# Fitting a nanobody to a DUF1993 protein

This site on a DUF1993 domain-containing protein from Halieaceae poses a mixed chemical problem. Its helices and loops expose aromatic and aliphatic side chains among charged and polar ones, so a binder must cover greasy surface without stranding groups that need water or a hydrogen bond.

Target sequence: MSLSFYDATVKPLIATIKNLQRVMKVGQRHITEQSLDEQALLNAQLFHDMFDLRTQIFAVQMLAGHQGALRIAGISPTATGAIESFADVDATLVTLLDDLKRIDAEAYEHRMNEPVQCDLPIGSAHFNTALEHMQQWVMPHTFFHVTTAYNILRHKGVPLGKSDFLGMVNMRLEK

Starting nanobody: QVQLVESGGGLVQPGRSLRLSCAASGYTISLAFMAWYRQAPGKQRELVASILDPLITFYADSVKGRFTISRDNGKNTVYLQMNSLKPEDTAVYYCNVRERNYWGQGTQVTVSS

Folding the sequences together gives this model.
């Protein structure tokens, strides 16, 4: 039985975004417990020319949703507002997850081999298939920003570990 | 204080082009999530285009292939190039910093014969 286009692309994105949601909730609890400045965390950067935390969340939304799976599925993204709090981060991620879960896997499968064209300021980018676009562009690009958000929080002292990032994994440990 | 100032609007015939500019001051846009919205009379404001960096952009279906968003970091300015304009593009166009609730005053675009 072959792996469907949905299972190869959308499911991993949903899992990663759910894990990001968990990571952000750990950050939110840390702010409350330590009486920290929420804006200081939202404005934090790993380096001066890298996006801050709030903008990393928008990058995930843009890549996984607007430019990625929702575009291929032909679904208009649900509007979200500015991010001025960790509650707004959660609202943004919930909206993105709800939109992704509305993708009809069968209709999505029929789009797998369609070419994708992105109009960029530097010219038109072309991918031969939606599968290539999702696997080579959308997914690794999304993972980059999810990981960067984790690392910003960790760098700022939020008590995160890899288990918070990975979530539930199907493995059996054997000594 | 942050200011976003839109310019380049006007009255044009269908099929023509306009280039909107949004000059930012008090805020560096090179790492910002910038967007153009529009609002026609009696309608809700809608997202037209947005840019996070040159490789991460979004366009509403109604403008795909006709409009291009871009940014000049040296001038701290975002642009919207609008080609093949239609009467349906008539609206006030607003520049916005998506991750913040900050807006410009808008620039009117009118497309009519």
């Amino acid at each position: 039985m072959s792996l469907s286009f949905y299972d190869a692309t959308v499911k991993p994105l949903i899992a990663t975004i759910k894990n990001l949601q968990r990571v952000m909730k750990v950050g939110q609890r840390h702010i409350t417990e330590q009486s920290l400045d929420e804006q200081a965390l939202l404005n934090a950067q790993l380096f001066h020319d890298m996006f801050d935390l709030r903008t990393q969340i928008f990058a995930v939304q843009m890549l996984a949703g607007h430019q990625g799976a929702l575009r291929i599925a032909g679904i208009s993204p649900t509007a979200t507002g500015a991010i001025e709090s960790f509650a707004d981060v959660d609202a943004t991620l919930v909206t993105l997850l709800d939109d992704l879960k509305r993708i009809d896997a069968e209709a999505y499968e029929h789009r797998m081999n369609e070419p994708v064209q992105c109009d960029l300021p530097i010219g038109s980018a072309h991918f031969n298939t939606a599968l290539e676009h999702m696997q080579q562009w959308v997914m690794p690009h999304t993972f980059f920003h999810v990981t960067t958000a984790y690392n910003i929080l960790r760098h700022k002292g939020v008590p995160l570990g890899k288990s918070d990032f990975l979530g539930m994994v199907n493995m059996r440990l054997e000594k | 204080q942050v200011q976003l100032v839109e310019s380049g609007g006007g009255l044009v015939q269908p099929g023509r082009s306009l280039r909107l500019s949004c000059a930012a001051s008090g805020y560096t846009i090179s790492l910002a999530f910038m967007a153009w919205y529009r609002q026609a009379p009696g309608k809700q404001r809608e997202l037209v285009a947005s840019i996070l960096d040159p490789l991460i952009t979004f366009y509403a279906d109604s403008v795909k292939g006709r409009f291009t968003i871009s940014r000049d970091n040296g001038k701290n300015t975002v642009y919207l190039q609008m080609n093949s304009l239609k009467p349906e593009d008539t609206a006030v166009y607003y520049c916005n910093v998506r991750e913040r609730n900050y807006w410009g005053q808008g620039t009117q675009v009118t497309v009519s014969s």

All structures and binding changes here are computed predictions, unconfirmed by measurement. Numbering is sequential along each chain, without an antibody scheme. Each variant is compared with the parent, the best design so far, and its mutations carry forward only if it is expected to enhance affinity.

## Leucines of CDR1 and CDR2

L31S replaces a CDR1 leucine that rests against target D49, M50 and F51. The mutation is expected to reduce affinity. Serine keeps only the F51 contact, probably because it is too short and polar to cover this loop.

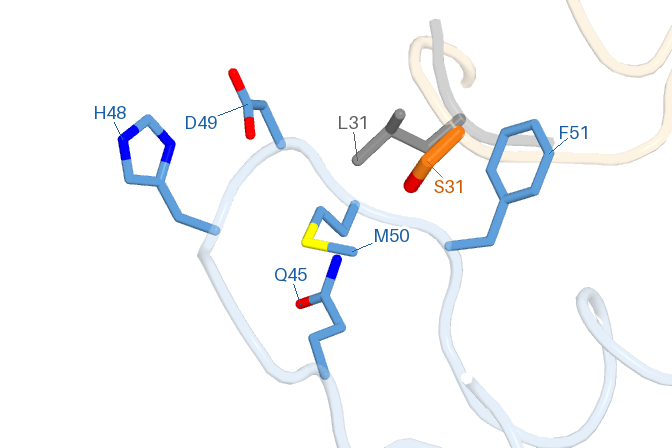
L31S beside target D49, M50 and F51, with the old side chain gray, the new one orange and target residues blue. Each close-up shows one of several predicted models, with close polar atoms joined by dashes; the text follows the consensus of the predictions, so the two can differ.

L55V shortens a CDR2 leucine that touches target W137 and hydrogen-bonds through its backbone to target Q67. Affinity is expected to fall. Valine contacts target L120 and W137 without that bond, and may fill this space less well.

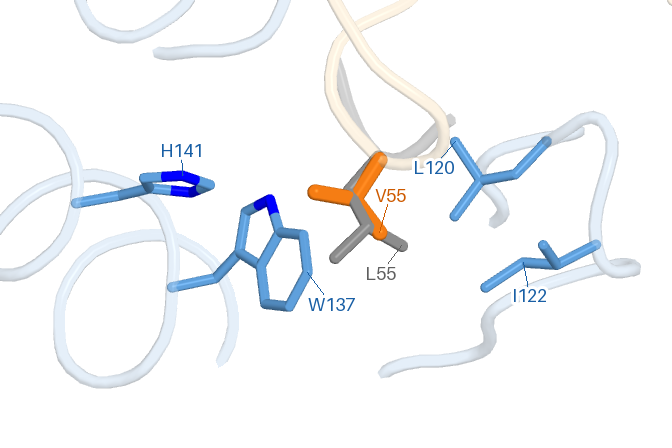
L55V near target L120, I122, W137 and H141.

## Around the target's P121 and T80 loops

T57Y+R98A alters a CDR2 threonine lying against target P121 and a CDR3 arginine hydrogen-bonded to target T80. The pair is expected to reduce affinity sharply. No reliable bound arrangement emerges, and neither mutation can be blamed alone.

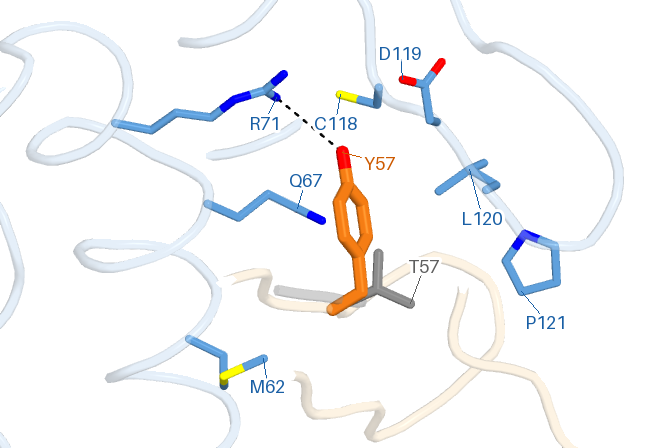
T57Y near target Q67, L120 and P121.

R98Y changes only the arginine that bonds to target T80. This is expected to reduce affinity. The binder's placement is too uncertain to supply an explanation, though a rigid ring may fit poorly here.

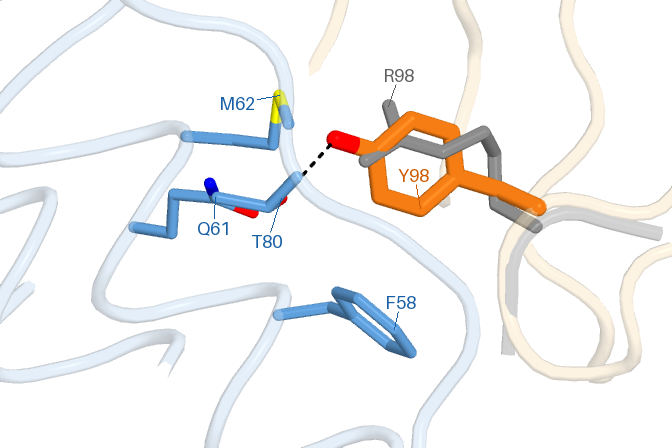
R98Y near target F58, Q61 and T80.

P54L+T57V replaces a CDR2 proline that grazes target L120 and P121, along with the threonine against P121. The expected result is reduced affinity. Yet contacts grow: L54 meets target P121 and I122, V57 meets target L120 and P121, and binder L55 reaches target H141. Losing proline's constraint on the loop might outweigh these gains.

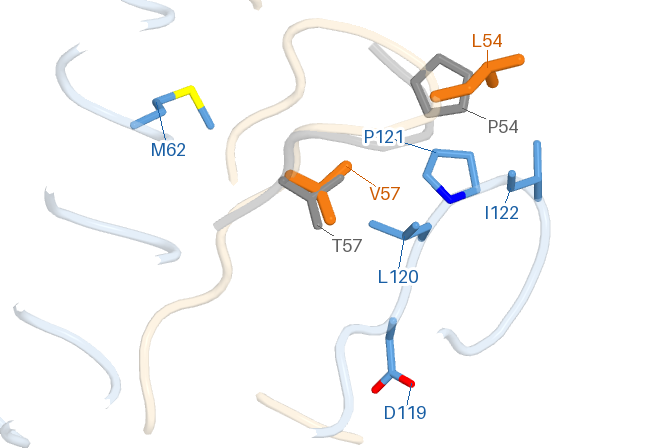
P54L+T57V beside target L120, P121 and I122.

T57W+R98T swaps the threonine at target P121 and the arginine at target T80. A large reduction in affinity is expected, and the complex cannot be modelled with confidence. Both variants with an aromatic at binder position 57 fare badly, suggesting crowding, but both also change R98.

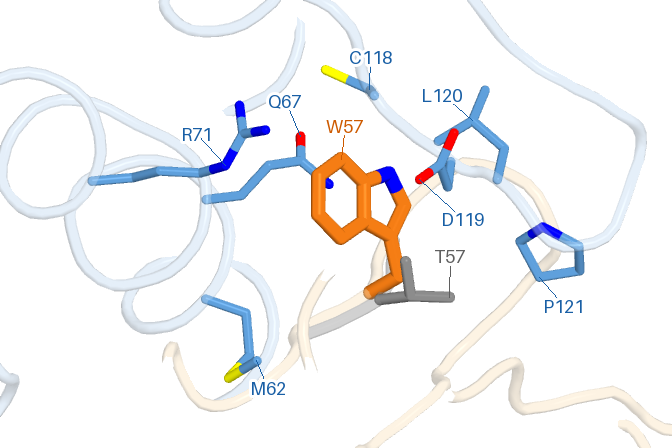
T57W near target Q67, L120 and P121.

## The polar edge of CDR3

N101S trims an asparagine that only brushes target A82 and E84. Predicted affinity is essentially unchanged. Serine stays equally peripheral, which may explain the tolerance. Binder R100 gains a salt bridge to target E84 and binder L55 a contact with target H141, without evident benefit.

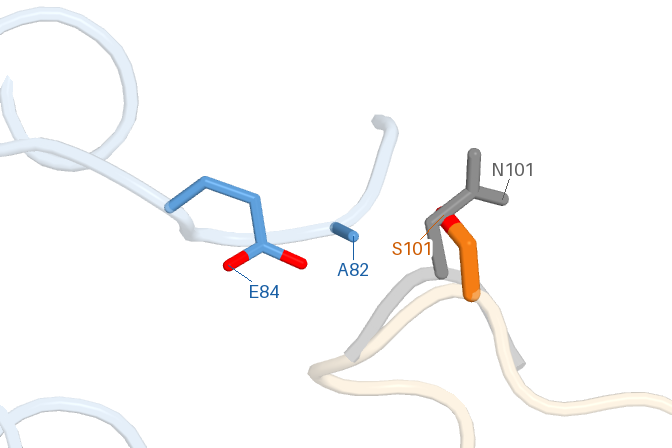
N101S beside target A82 and E84.

R100L removes a positive side chain that leans against the likewise positive target R54. It is expected to reduce affinity. Leucine still touches R54, while binder F58 loses target M62. Relieving the apparent repulsion is not enough, and the local contacts do not explain why.

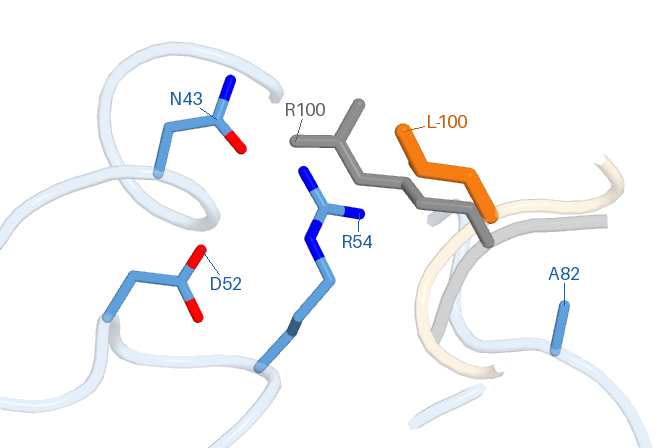
R100L near target D52, R54 and A82.

## CDR2 between helices and loop

I56G+N101L removes an isoleucine nestled against target M62, L63 and H141, and replaces the asparagine near target A82 and E84. This variant is expected to reduce affinity greatly, and its binding geometry is uncertain. An emptied hydrophobic space is a plausible cause, although I56G is not tested alone.

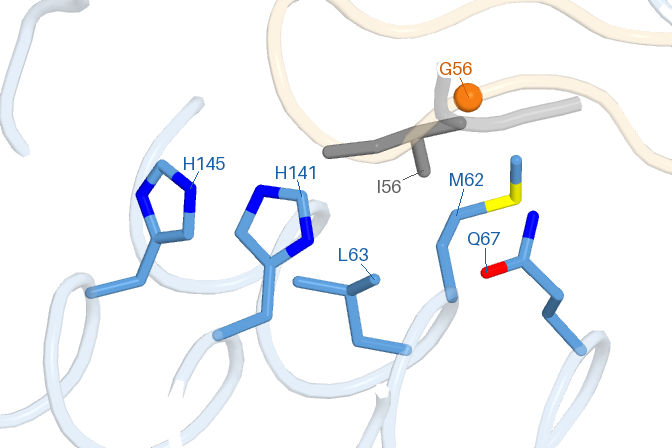
I56G, laid onto the parent's pose, near target M62, L63 and H141.

L55F+F58G changes the leucine at target W137 and Q67, plus a binder phenylalanine against target M62 and H66. Affinity is expected to stay about level. F55 retains W137 without the Q67 bond, and G58 scarcely reaches M62. The mutations might offset each other, or each might be tolerated.

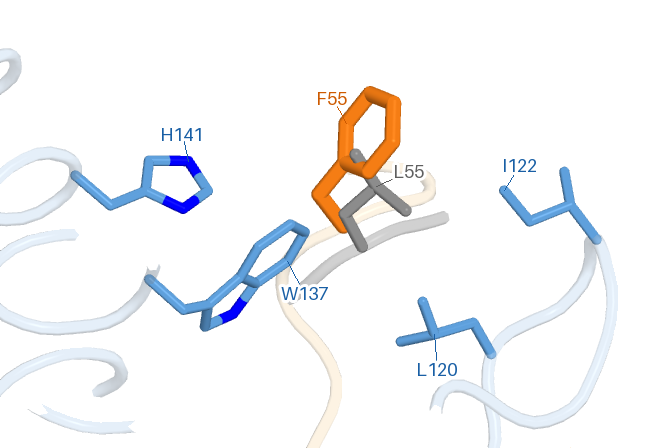
L55F near target L120, W137 and H141.

L55G strips the side chain from the leucine that contacts target W137 and Q67. Expected affinity drops steeply, with no dependable model of the complex. Taken with the valine and phenylalanine variants, this suggests that the position needs substantial hydrophobic bulk.

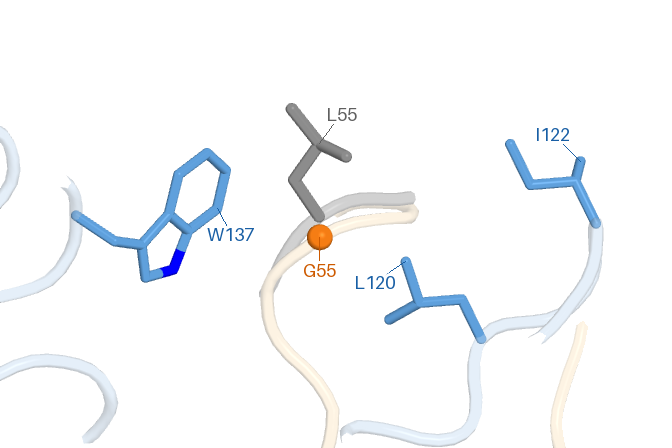
L55G near target L120, I122 and W137.

T57V, by itself, exchanges a hydroxyl for a methyl on the residue against target P121. It is expected to enhance affinity, and this variant becomes the parent. Valine touches both target L120 and P121, probably suiting their nonpolar surface while preserving threonine's shape. This points to P54L as the liability in the earlier pair.

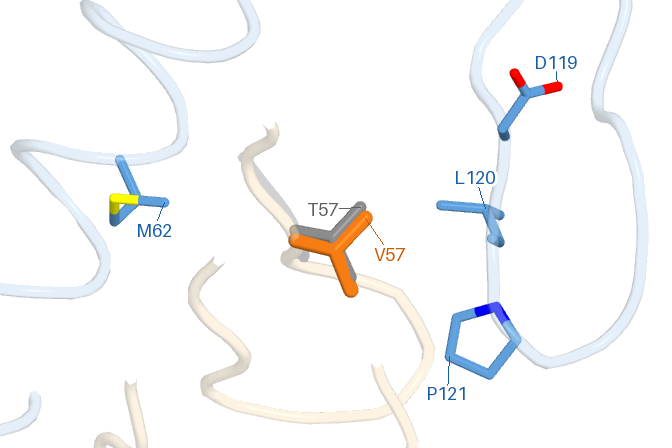
T57V beside target L120 and P121.

## Around target F51 and F58

L31W+P54K enlarges the leucine on target D49, M50 and F51, and puts a charge where proline skims target L120, P121 and I122. Together they are expected to reduce affinity severely. No trustworthy arrangement is found, so excess bulk, misplaced charge and a looser loop all remain possible causes.

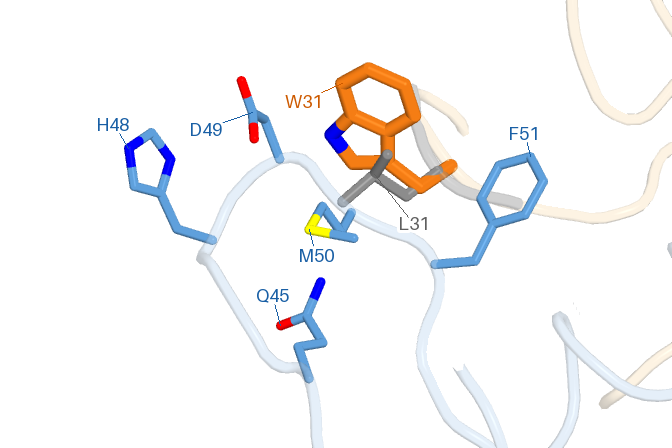
L31W beside target D49, M50 and F51.

F33W expands a CDR1 ring that sits against target F58 and M62. Reduced affinity is expected. Tryptophan keeps both partners, but contacts shift elsewhere. Binder L52 gains target M62, and binder V57 and Y59 gain hydrogen bonds to target Q67 and D119. Meanwhile, binder F58, R98 and R100 lose contacts with target M62, T80 and R54, respectively. The larger ring may push the binder into a poorer seating.

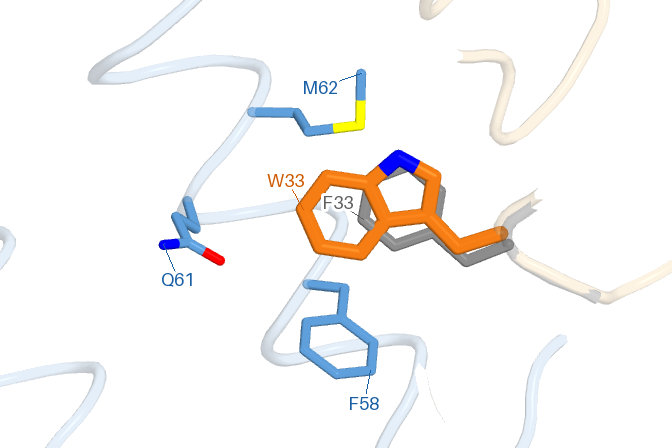
F33W near target F58, Q61 and M62.

R98V replaces the arginine, which in this parent hydrogen-bonds to both the backbone and side chain of target T80. Little change in affinity is expected. Valine meets target F58 and binder S70 reaches target P121, while binder D53 loses target F51 and binder V57 loses target L120 and P121. New nonpolar contact may compensate for the missing bonds.

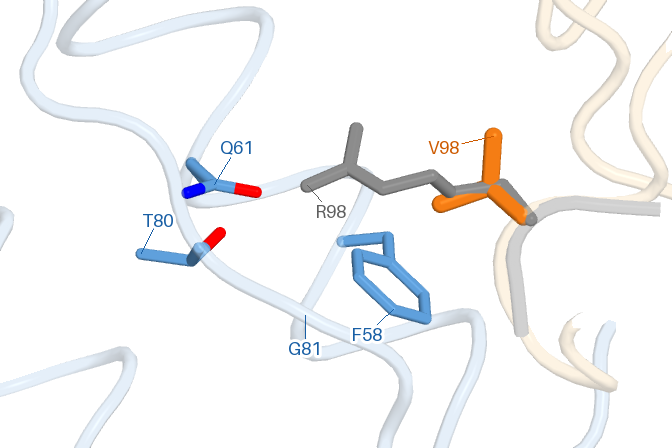
R98V near target F58 and T80.

L52I+F58W alters the CDR2 leucine on target F51, T55 and A59 and the phenylalanine on target M62 and H66. This is expected to leave affinity much the same. I52 trades target T55 for target F58 and M62, W58 keeps the old ring's partners, and binder V57 gains a backbone hydrogen bond to target Q67. The two hydrophobic arrangements seem comparable.

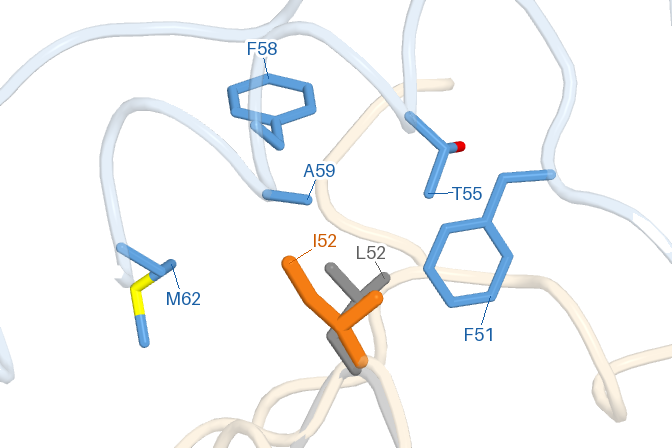
L52I near target F51, F58, A59 and M62.

S30R+F33L changes a CDR1 serine with no steady target contact and the ring against target F58 and M62. The pair is expected to enhance affinity and is kept. L33 holds both contacts, while R30 only grazes target H48 and D49. Binder F58 gains target P77 and binder R98 gains target F58, whereas binder L52, D53 and V57 lose target T55, F51 and L120, respectively. A smaller residue 33 may seat better, and arginine may complement D49's charge, but their contributions cannot be separated.

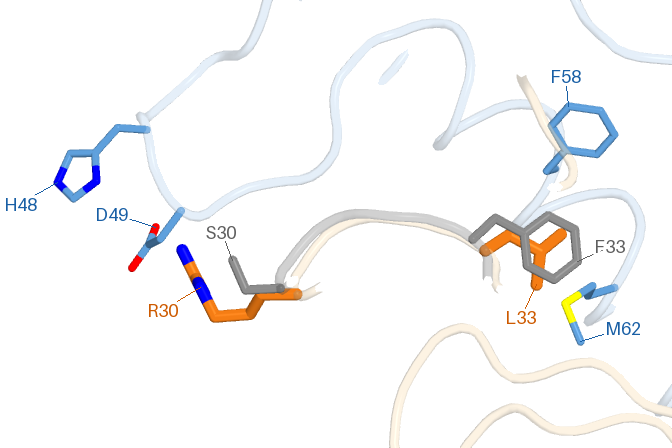
S30R+F33L near target H48, D49, F58 and M62.

## The whole interface

The best design overall carries S30R+F33L+T57V. It is expected to have much higher affinity than the starting nanobody, and its interface is modelled with moderate confidence.

Final nanobody: QVQLVESGGGLVQPGRSLRLSCAASGYTIRLALMAWYRQAPGKQRELVASILDPLIVFYADSVKGRFTISRDNGKNTVYLQMNSLKPEDTAVYYCNVRERNYWGQGTQVTVSS

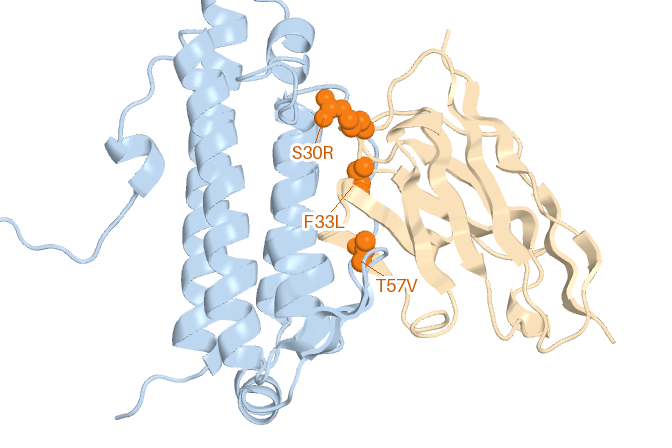
The final complex, with the target pale blue, the binder pale orange and side chains differing from the start as orange spheres.

The predictions favor a binder that covers this site with well-sized hydrophobic side chains. Binder L31 covers target D49 to F51, L33 meets target F58 and M62, and L52 meets target F51 and A59. Binder L55 supplies bulk against target W137, and I56 lies against target M62, L63 and H141. Nearby, the predictions favor keeping proline at binder position 54 and using a compact, nonpolar valine at 57.

CDR3 provides polar contacts. Binder E99, never varied, hydrogen-bonds to target T55 and pairs backbones with target I83. Binder R98 bonds to target T80, though valine is tolerated there, and arginine is preferred to leucine at binder position 100.

The predictions argue against serine at binder position 31, shrinking 55, tryptophan at 33 and tyrosine at 98. Less directly, paired mutations warn against glycine at 56 and aromatics at 57. Overall, they favor side chains that fit the available space over added bulk or extra contacts alone.